The target is a bacterial nuclease, with this sequence: MTLKNTYIYNAFVHKVVDGDTFDVTIDLGFSVTSFQRIRLYGIDAYETSLRRGTTPEEKEKGLAAKHLLQERLEGKNVVLETIQDKQGKYGRYLANVYIDGESVADILTKHAFVKQ

The starting design is a 68-residue minibinder: QQQLTQQELMAAYLQQRRYIRRRMRQQGQGQGQGADLDDDELDDNPQFQQQLMRNFQQFLQRVQRRRQ

The two are predicted to dock like this:
Amino acid sequence: MTLKNTYIYNAFVHKVVDGDTFDVTIDLGFSVTSFQRIRLYGIDAYETSLRRGTTPEEKEKGLAAKHLLQERLEGKNVVLETIQDKQGKYGRYLANVYIDGESVADILTKHAFVKQ
Amino acid sequence: QQQLTQQELMAAYLQQRRYIRRRMRQQGQGQGQGADLDDDELDDNPQFQQQLMRNFQQFLQRVQRRRQ
């Protein structure tokens, strides 16, 4: 019998870095944990600094998104569903993230905090 | 052989952030860099992030070994 691999983990959120990036400790089971930087899959959050091409209005949205997620996620447990369970070249894993059963990507989309 | 609580995990993480920030400040005193970076600037700093990942992962591994 061959079981499907499941890439779903409980994790603790240490810090919201910006509107799509978090630092977490992941519970891998068997008393093993891993500290990783996670990027939300499939979304592109507004930038939080005035850098190349970022308007003040886009920065305001980026900071609002970051502050919303800090209030909802920091110090809390989330569920991660990692995409292909691999790390990109910048040391980040891509994942869907859920807080209390609610998709973080959906929360950001409902508040229009993602770039089209 | 107990799991760390959320409070213990957060406290250890924040302690590592303070430690690394202090070390970078000491190393940068003569050039005026790194001394007063806020948390957002630190999170974008590759040297800081690399050191945090290394140090905190080592902390987690030590906790795991003691629980076995």
């Amino acid at each position: 019998m061959t079981l499907k691999n499941t890439y779903i983990y409980n994790a603790f959120v240490h810090k919201v870095v910006d509107g799509d990036t978090f630092d977490v400790t992941i519970d891998l089971g068997f008393s093993v944990t891993s500290f990783q930087r996670i990027r939300l899959y499939g979304i592109d959050a507004y930038e939080t600094s005035l850098r190349r091409g970022t308007t003040p209005e886009e920065k305001e949205k980026g900071l609002a998104a970051k502050h919303l997620l800090q209030e909802r996620l920091e110090g809390k447990n989330v569920v991660l569903e990692t995409i292909q369970d691999k790390q990109g070249k910048y040391g980040r894993y891509l994942a869907n993230v859920y807080i209390d059963g609610e998709s973080v990507a959906d929360i950001l989309t409902k508040h229009a905090f993602v770039k089209q | 052989q107990q799991q760390l609580t959320q409070q213990e995990l957060m406290a250890a993480y924040l302690q590592q952030r303070r430690y690394i920030r202090r070390r970078m400040r000491q190393q940068g005193q003569g050039q005026g860099q790194g001394a007063d970076l806020d948390d957002d600037e630190l999170d974008d700093n590759p040297q800081f992030q690399q050191q945090l990942m290394r140090n905190f992962q080592q902390f987690l591994q030590r906790v795991q070994r003691r629980r076995q």

The site lies mostly on the target's β-strands. Binder helix 1 rests against target F12, H14 and K15, with its Y13 also reaching target F35. Helix 2 brings acidic side chains to target K15, R51 and K66. Helix 3 follows the target from S31 to R37, setting binder L52, M53, F56 and L60 around the F35 ring. All structures and binding effects described here are predicted by computer, and none has been measured. Each step makes one or more substitutions in the parent sequence, meaning the best design so far, and is compared with it.

The first step combines L52I, F56L and R67Q in helix 3, and predicted binding is greatly reduced. In the parent sequence, L52 and F56 both lie against target F35, F56 also meets target H14, and R67 has no lasting contact. The variant cannot be placed reliably on the target, so there are no new contacts to inspect. Reshaping two neighbours of F35 may spoil the fit even though both stay hydrophobic, but no single substitution can be blamed.

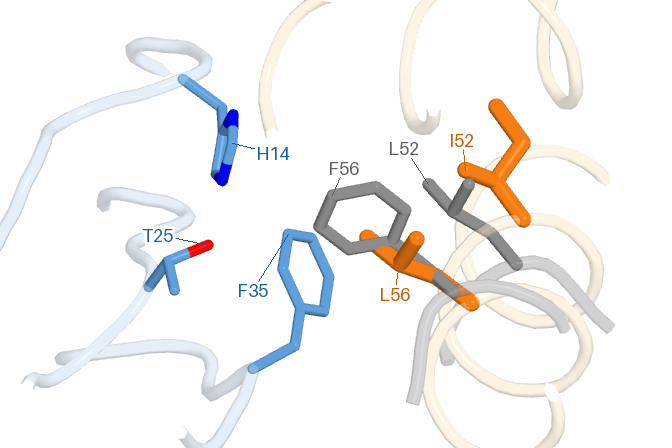
Binder F56L and L52I, with old side chains in gray, new ones in orange, and target H14, T25 and F35 in blue. Each close-up shows one of several predicted models, with close polar atoms joined by dashes; some don't hold up in repeat predictions, and the text doesn't count them.

Q6N, in helix 1, improves predicted binding. Asparagine carries the same amide as glutamine on a side chain one carbon shorter. It keeps the contact with target F12 and adds a hydrogen bond to target N77, which suggests that the shorter reach puts the amide where it can find a partner. N6 becomes part of the parent sequence.

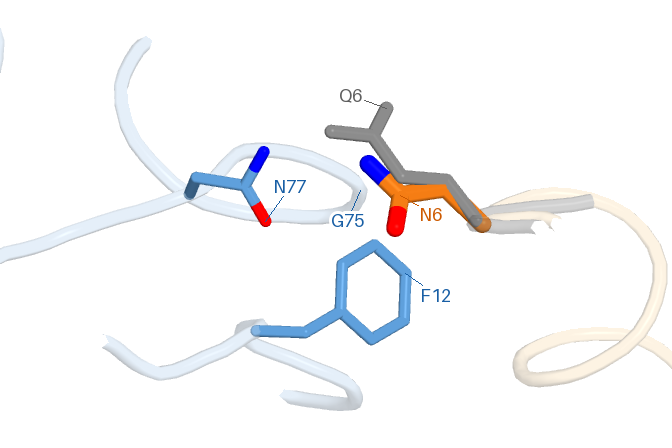
Binder Q6N with target F12, G75 and N77.

With Y13M, Q49S and R66S together, predicted binding is sharply reduced. Binder Y13 had been lying against target H14, K15 and F35 and hydrogen bonding to D23, while binder Q49 touched and hydrogen bonded to target R37. Binder R66 had no stable partner. No dependable bound arrangement emerges for the variant. Methionine lacks tyrosine's ring and hydroxyl, and serine lacks glutamine's reach, so either change could contribute.

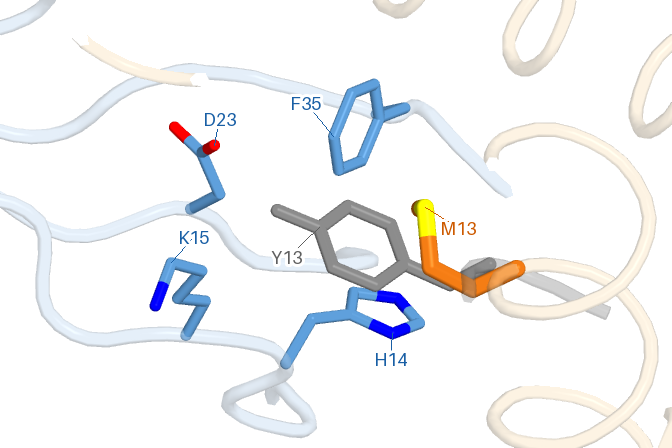
Binder Y13M with target H14, K15, D23 and F35.

Next comes Q57N in helix 3, and predicted binding is improved. Both amides hydrogen bond to the backbone of target F35, but asparagine also nestles against that residue. A strand's backbone offers polar groups in fixed directions, and the shorter side chain seems to meet one with a snugger fit. The parent sequence now carries N6 and N57.

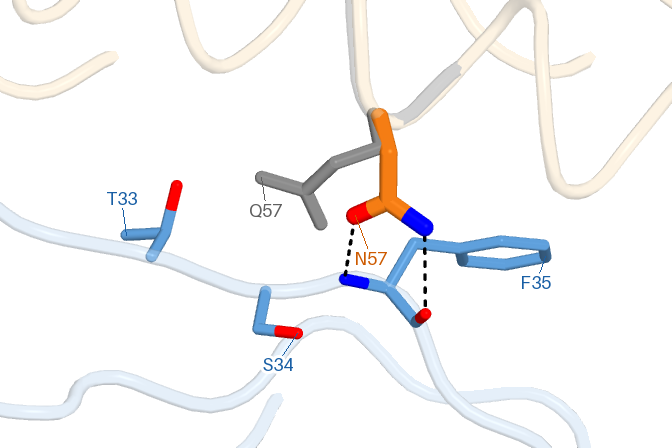
Binder Q57N beside target T33, S34 and F35.

Q1H leaves predicted binding essentially unchanged. The glutamine at the binder's N-terminus only grazes target S31, and histidine makes no persistent contact. This loose end probably contributes little with either residue, and Q1 stays.

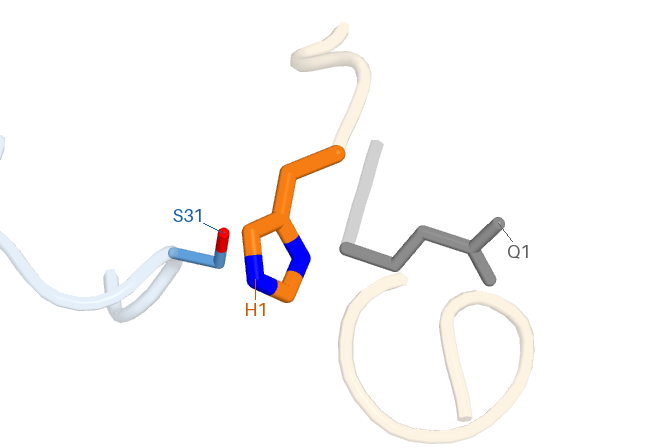
Binder Q1H and target S31.

After M10A in helix 1, predicted binding is about the same. Methionine touches target F12 and H14, whereas alanine reaches only F12. Losing most of the side chain has no clear cost, which implies that its contact with H14 is dispensable. The parent sequence keeps M10.

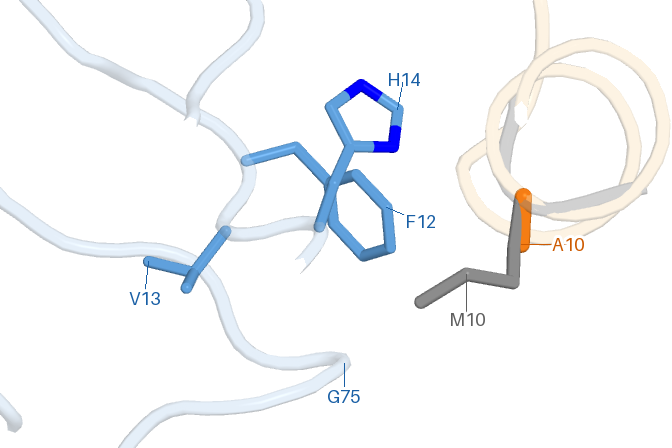
Binder M10A with target F12, V13, H14 and G75.

The step combining Q3R, L52F and M53W makes no clear difference to predicted binding. Binder R3 forms a salt bridge with target D27, which Q3 only brushed. F52 sits against target F35 as leucine did. W53 keeps methionine's contact with F35, adds a hydrogen bond to its backbone, and trades packing against target Q36 for a hydrogen bond. Elsewhere, binder R17 and D43 stop packing against target K15, binder L60 leaves target T25, and R17 comes near the like-charged target R37. Gains and losses may cancel, and none of these substitutions is kept.

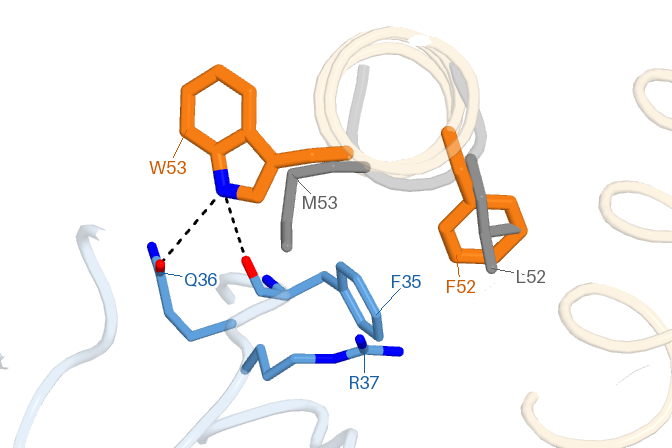
Binder M53W and L52F with target F35, Q36 and R37.

F56K, in helix 3, greatly reduces predicted binding. Lysine still touches target F35 but gives up phenylalanine's contact with target H14. Further along the helix, binder L60 loses target S34 and binder Q64 loses target V32, although binder Y13 and M53 gain contacts with target D23 and R37, respectively. The likely problem is a positive charge inside a largely hydrophobic cluster, where it would be partly cut off from water.

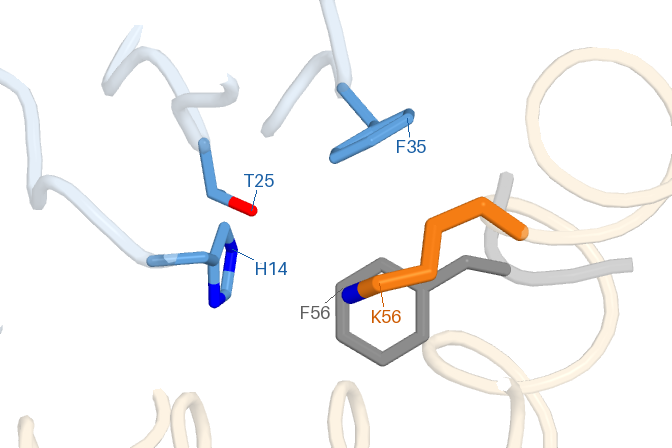
Binder F56K with target H14, T25 and F35.

With M53Q, predicted binding holds roughly level. Glutamine still lies against target F35, and it hydrogen bonds to target Q36 where methionine simply packed. Binder Y13 also picks up a contact with target D23. Position 53 appears to border both nonpolar and polar surface, so either kind of side chain can serve. The parent sequence is left as it is.

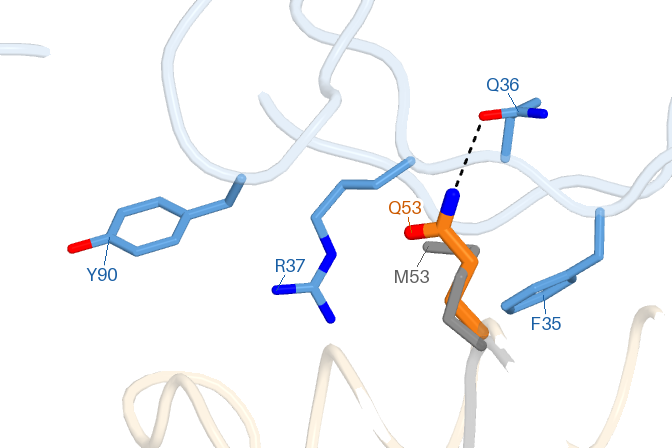
Binder M53Q with target F35, Q36, R37 and Y90.

Q3R on its own leaves predicted binding much as it was. The faint contact between this loop residue and target D27 again becomes a salt bridge. Charge pairs on flexible, exposed segments often earn little, because water already accommodates both charges and pairing restricts their motion. That may be the case here, and Q3 is retained.

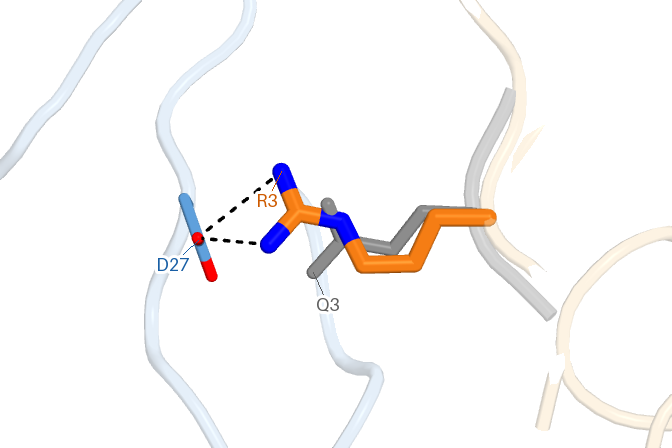
Binder Q3R and target D27.

N57Y follows, and predicted binding is strongly reduced. Asparagine's hydrogen bond to the backbone of target F35 and its packing there both disappear, leaving tyrosine just skimming target S34. Binder L60 also loses S34, and binder D40 loses a salt bridge to target K15, while binder Y13 gains a contact with target D23. The ring is probably too bulky for a spot so near the strand, with its hydroxyl too far out to replace the amide.

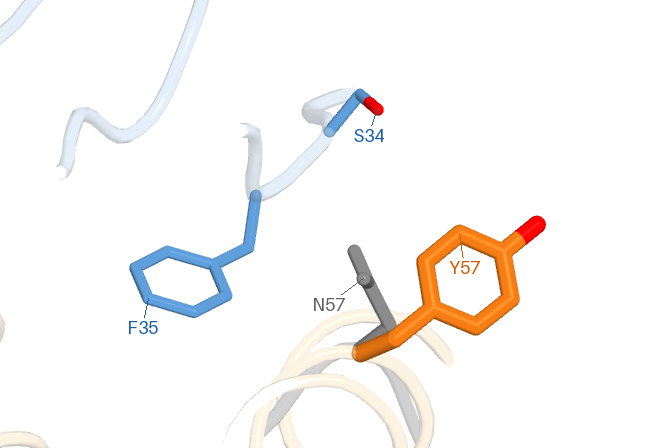
Binder N57Y beside target S34 and F35.

In helix 1, Y13K brings a large reduction in predicted binding. Tyrosine spans target H14, K15 and F35, whereas the lysine variant has no trustworthy placement on the target. Lysine offers no flat ring and would put a positive charge near target K15. Since the earlier design containing uncharged M13 also fared badly, loss of the tyrosine itself is a plausible common cause.

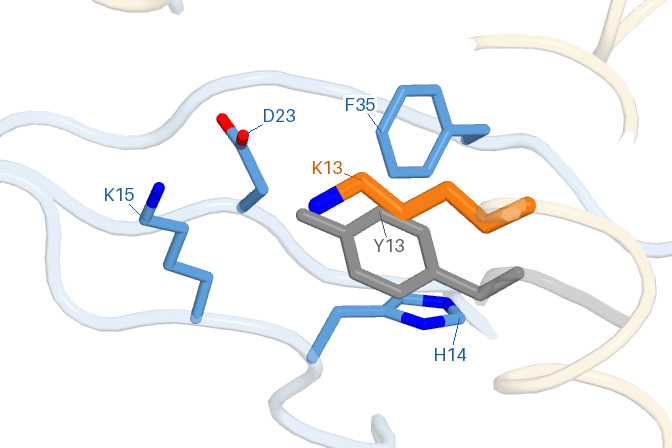
Binder Y13K with target H14, K15, D23 and F35.

When the substitution is N57L, predicted binding is greatly reduced. Leucine is close to asparagine in size and shape, but its side chain cannot hydrogen bond to the backbone of target F35, and the model finds no convincing complex. Taken with glutamine and tyrosine, this suggests that position 57 needs a well-placed amide and that a suitable size is not enough.

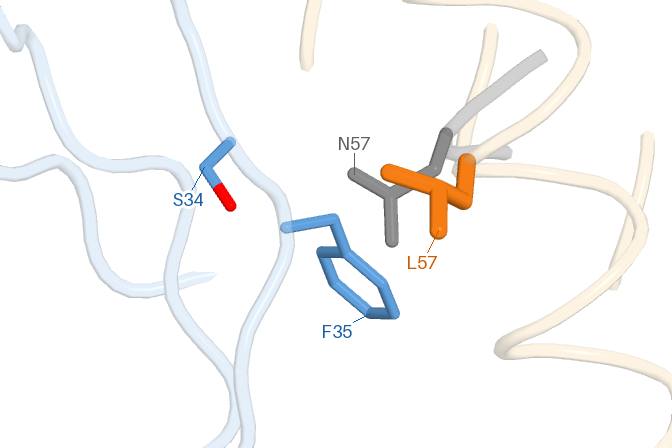
Binder N57L beside target S34 and F35.

Q64R, toward the end of helix 3, has no evident effect on predicted binding. Arginine leans on target V32 just as glutamine does, presumably through the methylene groups both possess. Binder L60 loses its contact with target T25 without apparent cost. Q64 remains in the parent sequence.

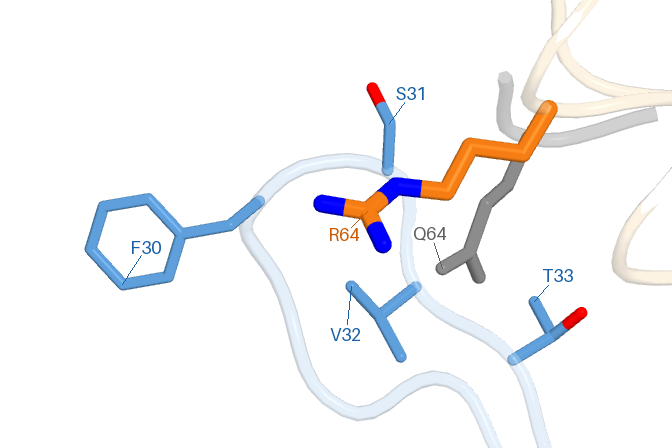
Binder Q64R with target F30, S31, V32 and T33.

One helical turn earlier, L60M reduces predicted binding. Leucine fits against target T25, T33, S34 and F35, while methionine makes only glancing contact with T33. Both are hydrophobic, so the difference probably comes from shape: leucine's branched tip seems to fill this patch better than a flexible, unbranched chain.

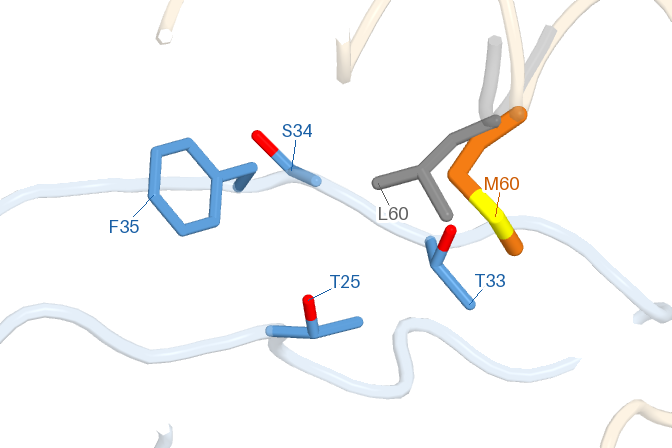
Binder L60M with target T25, T33, S34 and F35.

With L52N, predicted binding is reduced. Leucine's packing against target F35 gives way to marginal contacts with target D23 and F35, and a new contact between binder Y13 and D23 does not make up for it. A polar amide is likely a poorer neighbour for this part of the aromatic ring. L52 stays.

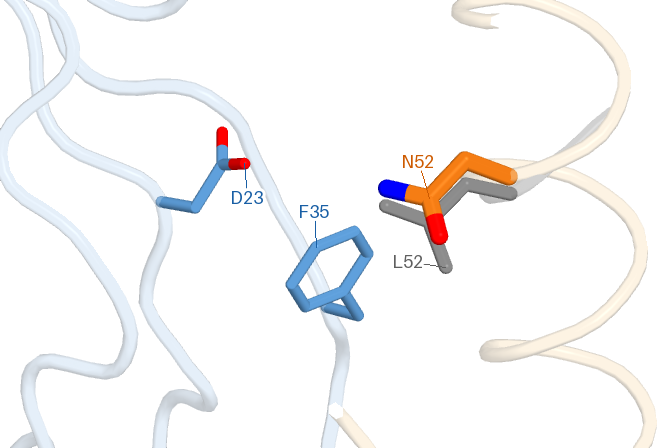
Binder L52N with target D23 and F35.

Combining M53Q, F56M and Q64R improves predicted binding. Binder Q53 keeps the contact with target F35 and hydrogen bonds to target Q36. M56 holds on to F35 but not target H14, and R64 rests on target V32 as glutamine did. Elsewhere, binder Y13 gains packing against target D23, binder R17 approaches the like-charged target R37, and target K15 loses its salt bridge with binder D40 and its packing with binder D43.

M53Q and Q64R were each neutral alone and F56M has not been tested alone, so the gain could come from methionine or from the combination, and the contacts do not settle which. Because M56 and K56 both give up H14, lysine's charge looks the likelier reason for its poor result. All three substitutions are carried forward.

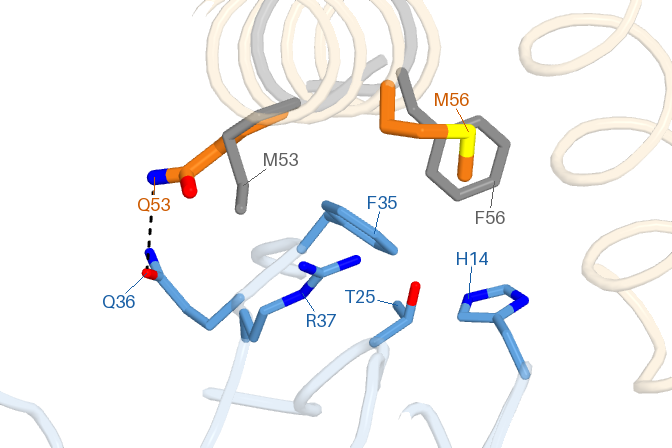
Binder M53Q and F56M with target H14, T25, F35, Q36 and R37.

The best design overall carries Q6N, M53Q, F56M, Q57N and Q64R. Its predicted binding is greatly improved over the start, and its interface is modelled with confidence. Its sequence is: QQQLTNQELMAAYLQQRRYIRRRMRQQGQGQGQGADLDDDELDDNPQFQQQLQRNMNQFLQRVRRRRQ

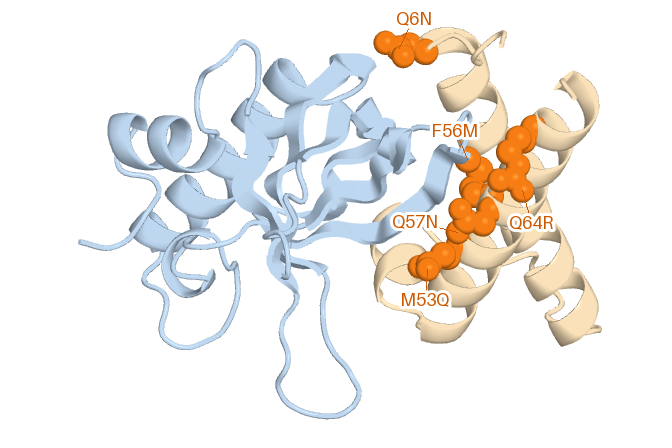
The final complex, with the target in pale blue, the binder in pale orange, and side chains that differ from the start as orange spheres.

For this target, the predictions favor a binder that surrounds target F35 with well-fitted, largely hydrophobic side chains and hydrogen bonds to its backbone. On the binder, that means tyrosine at 13, spanning target H14, K15, D23 and F35, and a nonpolar residue at 52, where leucine serves and phenylalanine is tolerated in combination. Position 56 suits phenylalanine or, alongside Q53 and R64, methionine, while position 60 prefers leucine to methionine. Short amides are favored where they meet a polar partner: asparagine at 57 for the backbone of target F35, and asparagine at 6 for target N77.

Binder positions 1, 3, 10, 53 and 64 each accept the single substitutions tried, and an added salt bridge to target D27 brings no clear predicted gain. The changes to avoid are lysine at 13 or 56, a small polar residue at 52, and leucine or tyrosine in place of the amide at 57. Even conservative hydrophobic swaps around target F35 call for care, since predicted binding there appears to depend on shape as well as on hydrophobicity.